Mutations in an antibody Fv designed against a Cro/C1-type HTH protein

The starting design is an antibody Fv with no reliably predicted placement on its target, a Cro/C1-type HTH DNA-binding domain-containing protein from Eubacteriales. All structures and binding effects here are computed, so experiments might show otherwise.

Target: MAVNFLEKLNFMMGKSGLTKYSLSKASGIPYTTVDGWYKKKCEGPKLNTLRKLAKYFETSIDFWVDDGSAEELLDDEIHHLAEQYHQLSEENRAILRKTAETLLEGQAACR

Starting design: VH: EVQLVESGGGLVQPGGSLRLSCAASGFTFSRDAMSWVRQAPGKGLEWVSLIFLIGGKIYYADSVKGRFTISRDNSKNTLYLQMNSLRAEDTAVYYCARSDLTPLYPDNDVWGQGTLVTVSS VL: DIQMTQSPSSLSASVGDRVTITCQASQDIFSELNWYQQKPGKAPKLLIYDADDLATGVPSRFSGSGSGTDFTFTISSLQPEDIATYYCQQLFDPPGTFGQGTKVEIK

Modelled complex:
């Protein structure tokens, strides 16, 4: 469980070109908390910290606790959505973009 | 078996160019940050360049900025260093290495054997 | 760039001696420092990561300590096979800079 979390965190940090320190600055999670995950690998992050990670990396909370690898979860979903988007008419692409905007606004309002 | 094998070194005149390659095998190349580290004869190790996953953020040592270009081809499991405008002070053994800025596994240290670049007239 | 200053640049000691090498960072790097061993004609080999954690398969006579800016690498009982040059490397901020190295020889 905790090792799977750290594999996902390493993947997401590597995608973004982050170190533990730059993640701390960008996410608002204290450096000692981030470093503590690596030092105590059997302890997972608390829910409040999972929310900060999900917000910063724009993932669900379930992404961080799921048993699947980051590549499998992100590649499959994003790839599938990108293929669907490419098959849409321009009119329907515009609808999809607007729908995504509306959902994001709703998520921010409910927090 | 985890391996990194450098190639492309050789003798070149000042102002010339070389392209180094680093072939990776035995691990998931696309998941690791990769770097080039050089060592001039009788001298210490010097980080040259780093490239993150997915061709993301790239870093260069000040001494090589504007002359060297790091790249990766994940479909070929290969890291590259294009070296232009070479100078005598670039003479070194060039190592490729898997960079693990946040190590999870203590055995994840992987270096190639190195390839010698000699810049002299 | 974060500068790493190693001391001494070289040393000579007898088999069985305790050997100490220090490394100082130009800024706080917390514990994000590795120690490497490099034997002549070979690539570097990781010995210590995260300042004080022993890499797998590395003999227990090797150890590291320190945090912040000051770090120490120790060989508790020097062996003939420990003749090498040792490097520290900071991994706190890319690119990860190395110390200048410490050459260890047997008297």

The prefixes H: and L: mark the binder's heavy and light chains, each numbered sequentially. Unprefixed residues belong to the target.

(1) The mutations are F to Y at position L:30 and F to L at L:92, neither phenylalanine having assignable contacts. Engagement with the target is predicted to intensify relative to the start, and both are kept. Both new side chains lie against Y21 and Y31, and L:L92 forms a backbone hydrogen bond with T19. These target tyrosines plausibly suit aromatic and aliphatic partners, although neither mutation is tested alone.

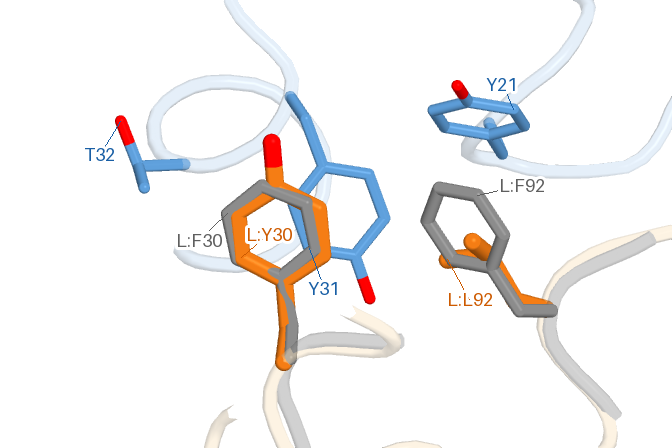
Mutations to L:Y30 and L:L92 beside Y21, Y31 and T32, with the old binder superposed on the new pose (old side chains gray, new orange, target blue). Only one of the repeated predictions is pictured each time, with dashes for its possible hydrogen bonds; the text follows the consensus of the predictions, so the two can differ.

(2) S to V at position H:99 and G to L at L:96 alter residues without persistent target contacts. The modeled association seems to improve, and both are carried forward. Neither new residue engages the target, but H:T102 gains hydrogen bonds to N10 and packing against K20, while H:P103 and L:P94 lose some packing. The added bulk may reposition the CDR3 loops.

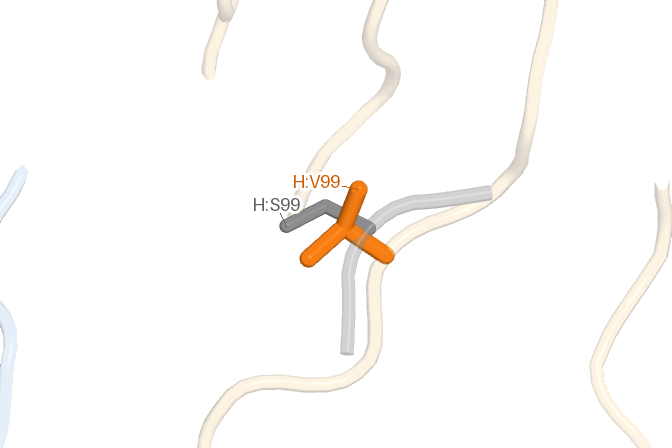
S to V at H:99, with no target residue close enough to draw.

(3) F to Y at position H:29 and G to R at H:55 replace residues that graze E71 and the G14–K15 pair, respectively. The variant is predicted to bind less avidly than the best design so far and is dropped. H:Y29 has no lasting contact, and H:R55 lies against K15. Repulsion between these positive charges may outweigh new CDR-H3 packing on V3 and N10.

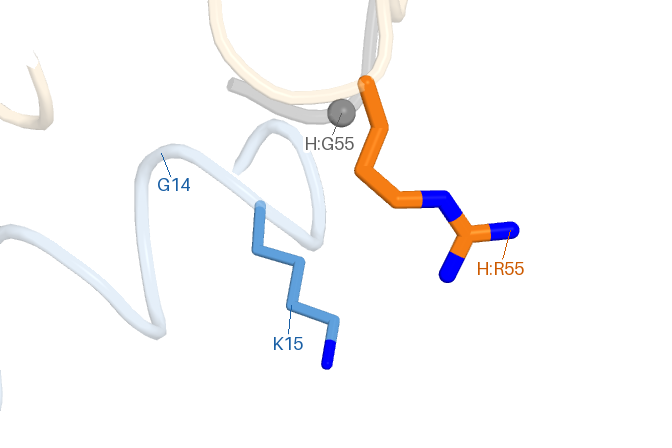
G to R at H:55, beside G14 and K15.

(4) This variant combines F to L at position H:52, I to D at H:54, L to E at H:104 and S to W at L:31. Beforehand, H:F52 covers G14, G17 and L18, and H:I54 meets F11, G14 and K15. H:L104 contacts L6, E7, Y38 and K41, while L:S31 hydrogen-bonds to K39. In silico, the set should sharply lower affinity, and it is discarded. No dependable pose remains, perhaps because acids replace hydrophobic contacts, one beside the negative E7.

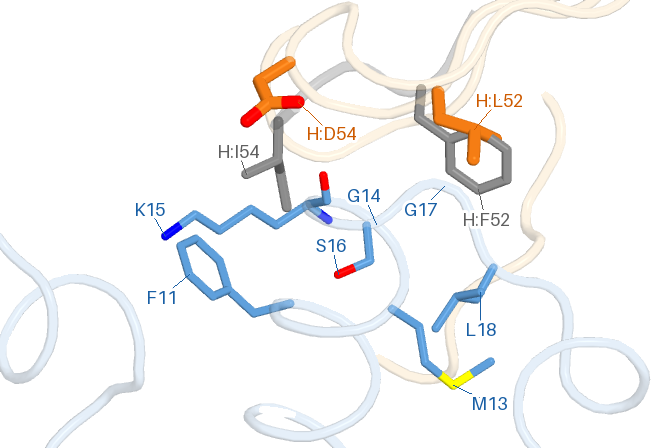
Mutations to H:L52 and H:D54, superposed on the earlier pose beside F11 and M13 through L18.

(5) The mutations are G to D at position H:55, K to Y at H:57, P to G at H:103 and D to T at L:93. H:G55 grazes G14 and K15, H:K57 meets G17, H:P103 brushes Y38, and L:D93 rests on Y21. The computed association seems to improve, and all four are kept. H:D55 forms a salt bridge with K15, and H:Y57 spans K15 through G17, whereas H:G103 and L:T93 only skim K41 and Y21. Charge pairing and broader packing may offset losses that include the L:D50–K39 salt bridge.

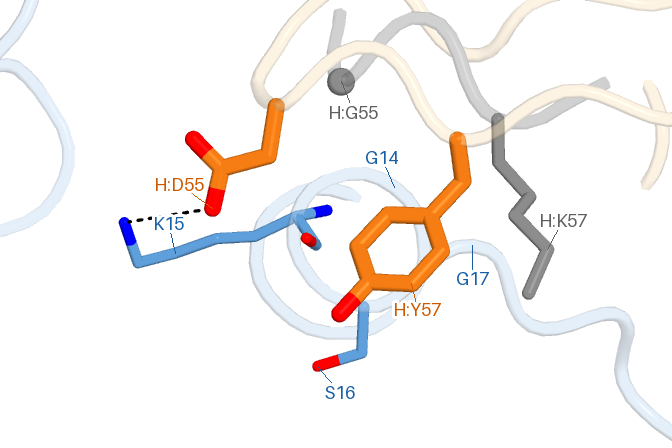
Mutations to H:D55 and H:Y57 beside G14 through G17.

(6) D to E at position H:55 and Y to S at H:57 alter those contacts with K15 through G17. Alongside them, E to Y at L:32 replaces a residue that salt-bridges K20 and hydrogen-bonds to Y31. The modeled complex is greatly destabilized, and the variant is dropped. It has no reliable placement, possibly because a salt bridge and an aromatic contact are removed together.

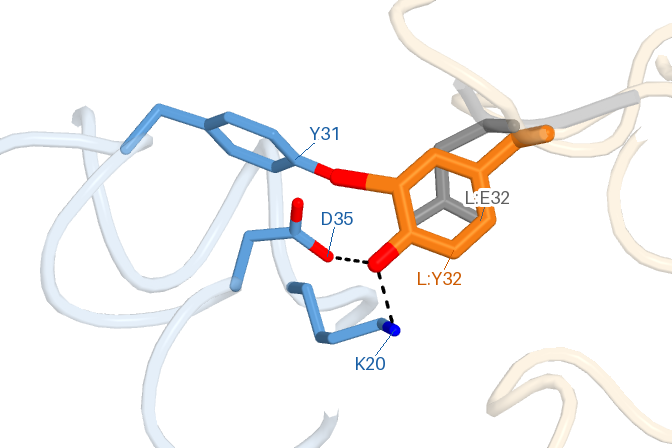
E to Y at L:32, beside K20, Y31 and D35.

(7) This variant carries I to G at position H:54, Y to K at H:57 and P to L at L:95. H:I54 contacts F11, G14 and K15, H:Y57 covers K15 through G17, and L:P95 has no regular partner. Engagement is expected to remain steady, and the mutations are not kept. Of the new residues, only H:K57 holds a contact, with G17, and the K15 salt bridge disappears. New packing of H:L53 against F11 and G14 may compensate.

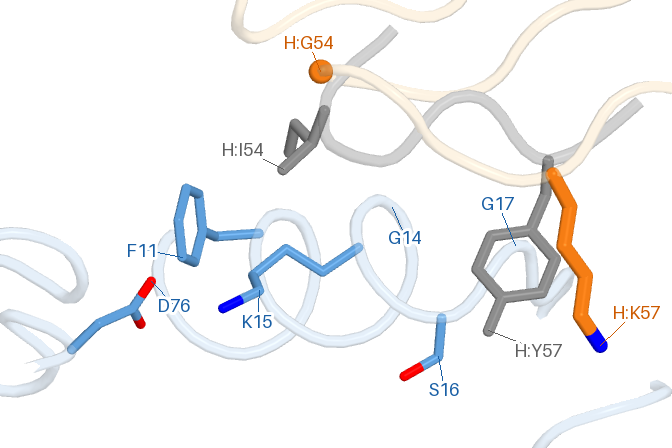
Mutations to H:G54 and H:K57 beside F11, G14 through G17, and D76.

(8) F to H at position H:52 replaces the ring covering G14, G17 and L18, and L to I at L:92 replaces a partner of T19, Y21 and Y31. The best design so far is predicted to remain much the better binder and is retained. H:H52 keeps only G17, L:I92 keeps only Y21, and CDR-H3 loses contacts with E7 and N10. A smaller polar ring, a β-branched side chain, or both may fit poorly.

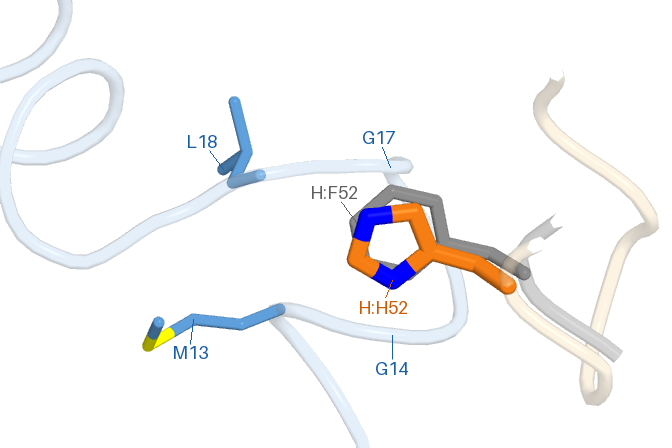
F to H at H:52, beside M13, G14, G17 and L18.

(9) The mutations are D to S at position H:32, I to T at H:54 and P to H at L:95. Of the old residues, only H:I54 consistently touches the target, at F11, G14 and K15. The variant is predicted to bind more avidly and becomes the best design so far. None of the new residues holds a contact, but H:L53 settles against F11 and G14, forming a backbone-to-backbone hydrogen bond with G14. That bond, not gained in variant 7, may help outweigh the lost H:D55–K15, H:Y59–G17 and L:L92–Y31 interactions.

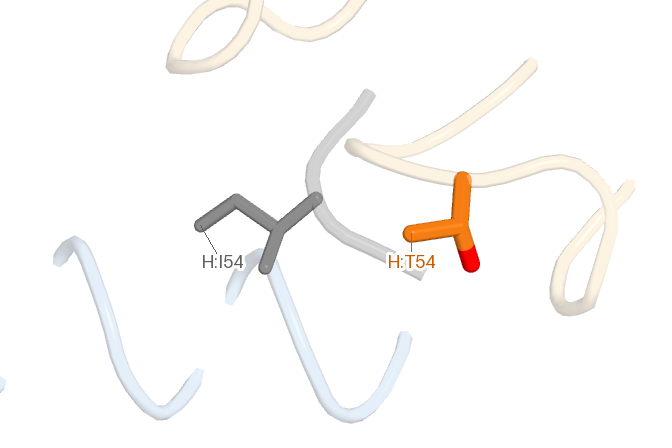
I to T at H:54, with the old binder superposed on the new pose and no target residue close enough to draw.

(10) This variant combines R to Y at position H:31, F to G at H:52, I to T at H:58 and D to E at H:107. H:R31 meets F11 and salt-bridges E71, H:F52 covers G14, G17 and L18, and the others lack stable contacts. In silico, affinity should fall steeply, and the set is discarded. H:Y31 reaches F11, L73 and the E72 backbone, while H:G52 only skims G14 through G17. Losing the H:52 ring and the salt bridge probably outweighs the new contacts.

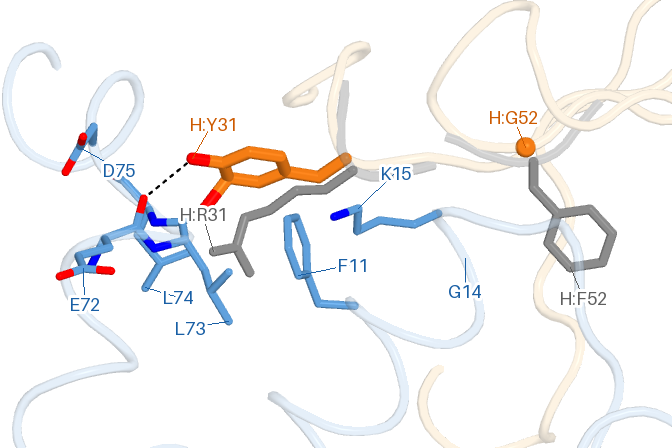
Mutations to H:Y31 and H:G52 near F11, G14, K15 and E72 through D75, with the old binder superposed on the new pose.

(11) R to M at position H:31 replaces the partner of F11 and E71, and T to L at H:102 replaces a residue that touches Y38 and hydrogen-bonds with N10 and K20. The modeled association seems to deteriorate severely, and neither is kept. H:M31 still meets F11, and H:L102 meets N10, K20 and Y38, but their polar bonds are gone. The pose shifts, and H:L53 and H:L104 lose packing, suggesting that those bonds help align the binder.

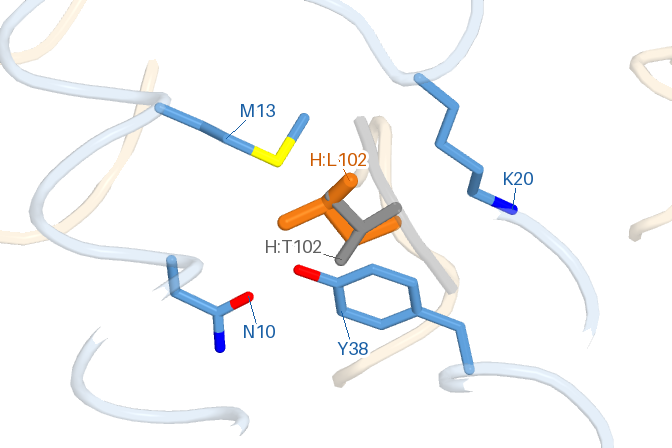
T to L at H:102, beside N10, M13, K20 and Y38.

(12) G to S at position H:56, D to S at L:52 and L to I at L:91 affect residues without lasting contacts. The modeled complex is essentially unaffected, and the mutations are not adopted. H:S56 grazes H80 and E83, and L:I91 grazes T19, probably too lightly to matter.

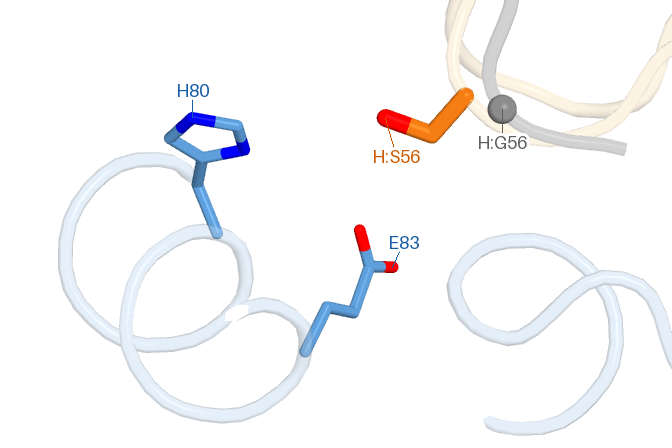
G to S at H:56, beside the target's H80 and E83.

(13) A to P at position H:33, D to E at H:109 and A to L at L:55 also change residues lacking regular target partners. Engagement is predicted to remain steady, and none is kept. The replacements gain no contacts, and the loss of L:E32 packing against Y31 appears tolerated.

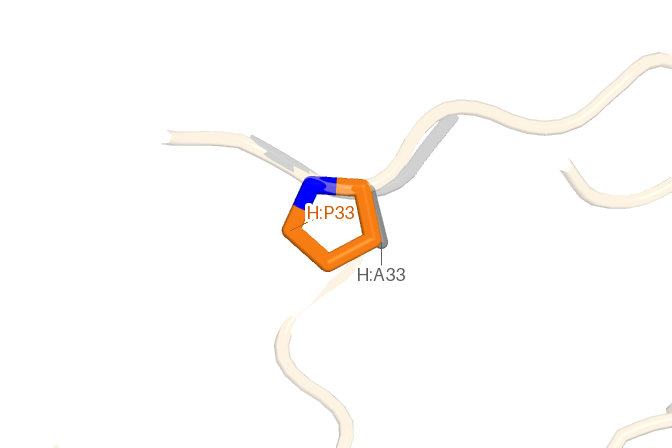
A to P at H:33, with no target residue close enough to draw.

(14) D to S at positions L:52 and L:53 removes two acids that make no sustained target contact. The best design so far is predicted to be matched as a binder and stays in place. The serines likewise find no partner, suggesting that charge here matters little.

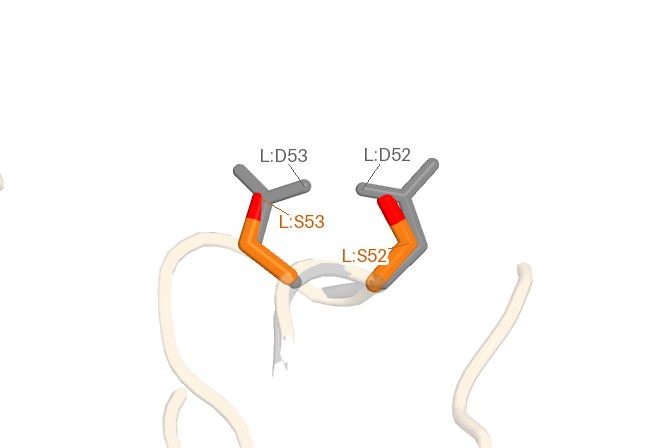
D to S at L:52 and L:53, with no target residue close enough to draw.

(15) The mutations are F to W at position H:52, L to P at H:53, Y to M at L:30 and L to F at L:92. The old heavy-chain pair covers F11, G14, K15, G17 and L18, and the light-chain pair engages T19, Y21 and Y31. The variant is expected to bind far less avidly than the best design so far and is dropped. No trustworthy pose emerges. Larger rings may crowd the interface, and proline may disrupt the backbone bond to G14.

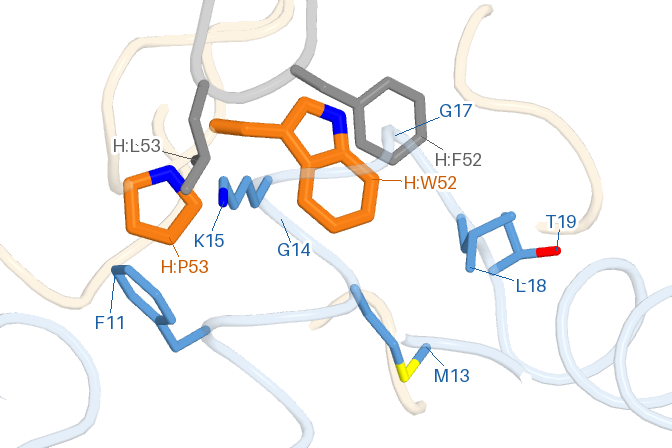
Mutations to H:W52 and H:P53 near F11, G14, K15, G17 and L18.

(16) A to P at position H:33 and N to D at H:108 alter residues without persistent contacts. In silico, affinity should not appreciably change, and neither is adopted. The new residues also stay off the target, which probably explains the result.

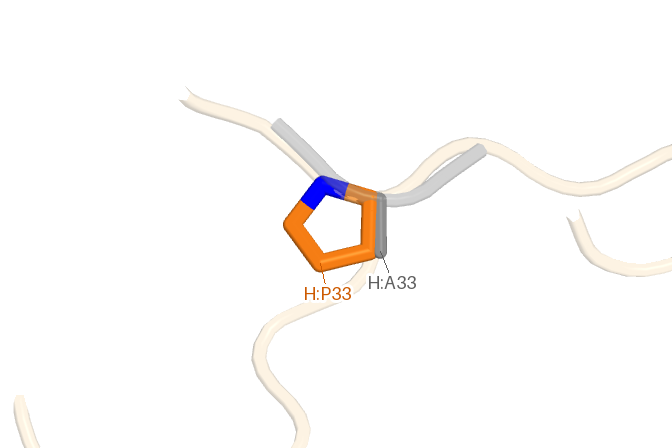
A to P at H:33, with no target residue close enough to draw.

The best design overall is variant 9, which also carries the mutations of variants 1, 2 and 5. It is predicted to bind far better than the start, with moderate confidence in its modeled interface.

Final design: VH: EVQLVESGGGLVQPGGSLRLSCAASGFTFSRSAMSWVRQAPGKGLEWVSLIFLTDGYIYYADSVKGRFTISRDNSKNTLYLQMNSLRAEDTAVYYCARVDLTGLYPDNDVWGQGTLVTVSS VL: DIQMTQSPSSLSASVGDRVTITCQASQDIYSELNWYQQKPGKAPKLLIYDADDLATGVPSRFSGSGSGTDFTFTISSLQPEDIATYYCQQLLTPHLTFGQGTKVEIK

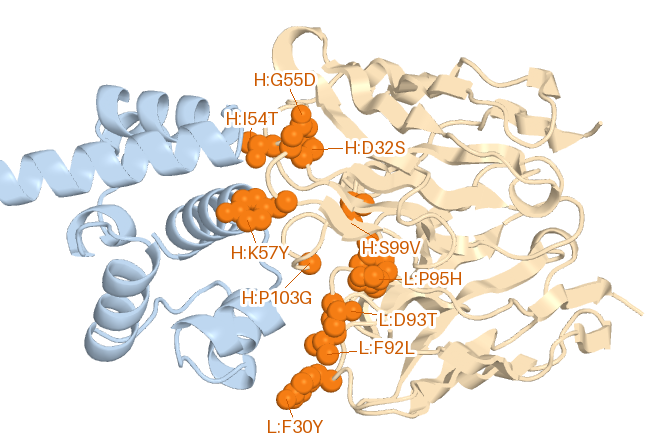
The final complex, with the target pale blue, the binder pale orange and side chains that differ from the start as orange spheres.

The predictions favor hydrophobic and aromatic cover of F11 and G14 through L18, supplied by H:F52, H:L53 and H:Y57. In CDR-H3, they favor a small hydroxyl side chain at H:102 for N10, leucine at H:104 against L6, E7 and Y38, and tyrosine at H:105 for E7. In the light chain, aromatic L:Y30 covers Y21 and Y31, aliphatic L:L92 meets Y21 and T19, L:P94 rests on T19, and L:S31 hydrogen-bonds to K39. Complementary charges pair H:R31 with E71 and L:E32 with K20.

The predictions disfavor placing a positive charge at H:55 beside K15, introducing acids at hydrophobic contacts, and removing the polar groups at H:31, H:102 or L:32. Every variant replacing H:F52 is also predicted to bind far worse. Because mutations always occur in combination, these preferences for individual positions remain inferences.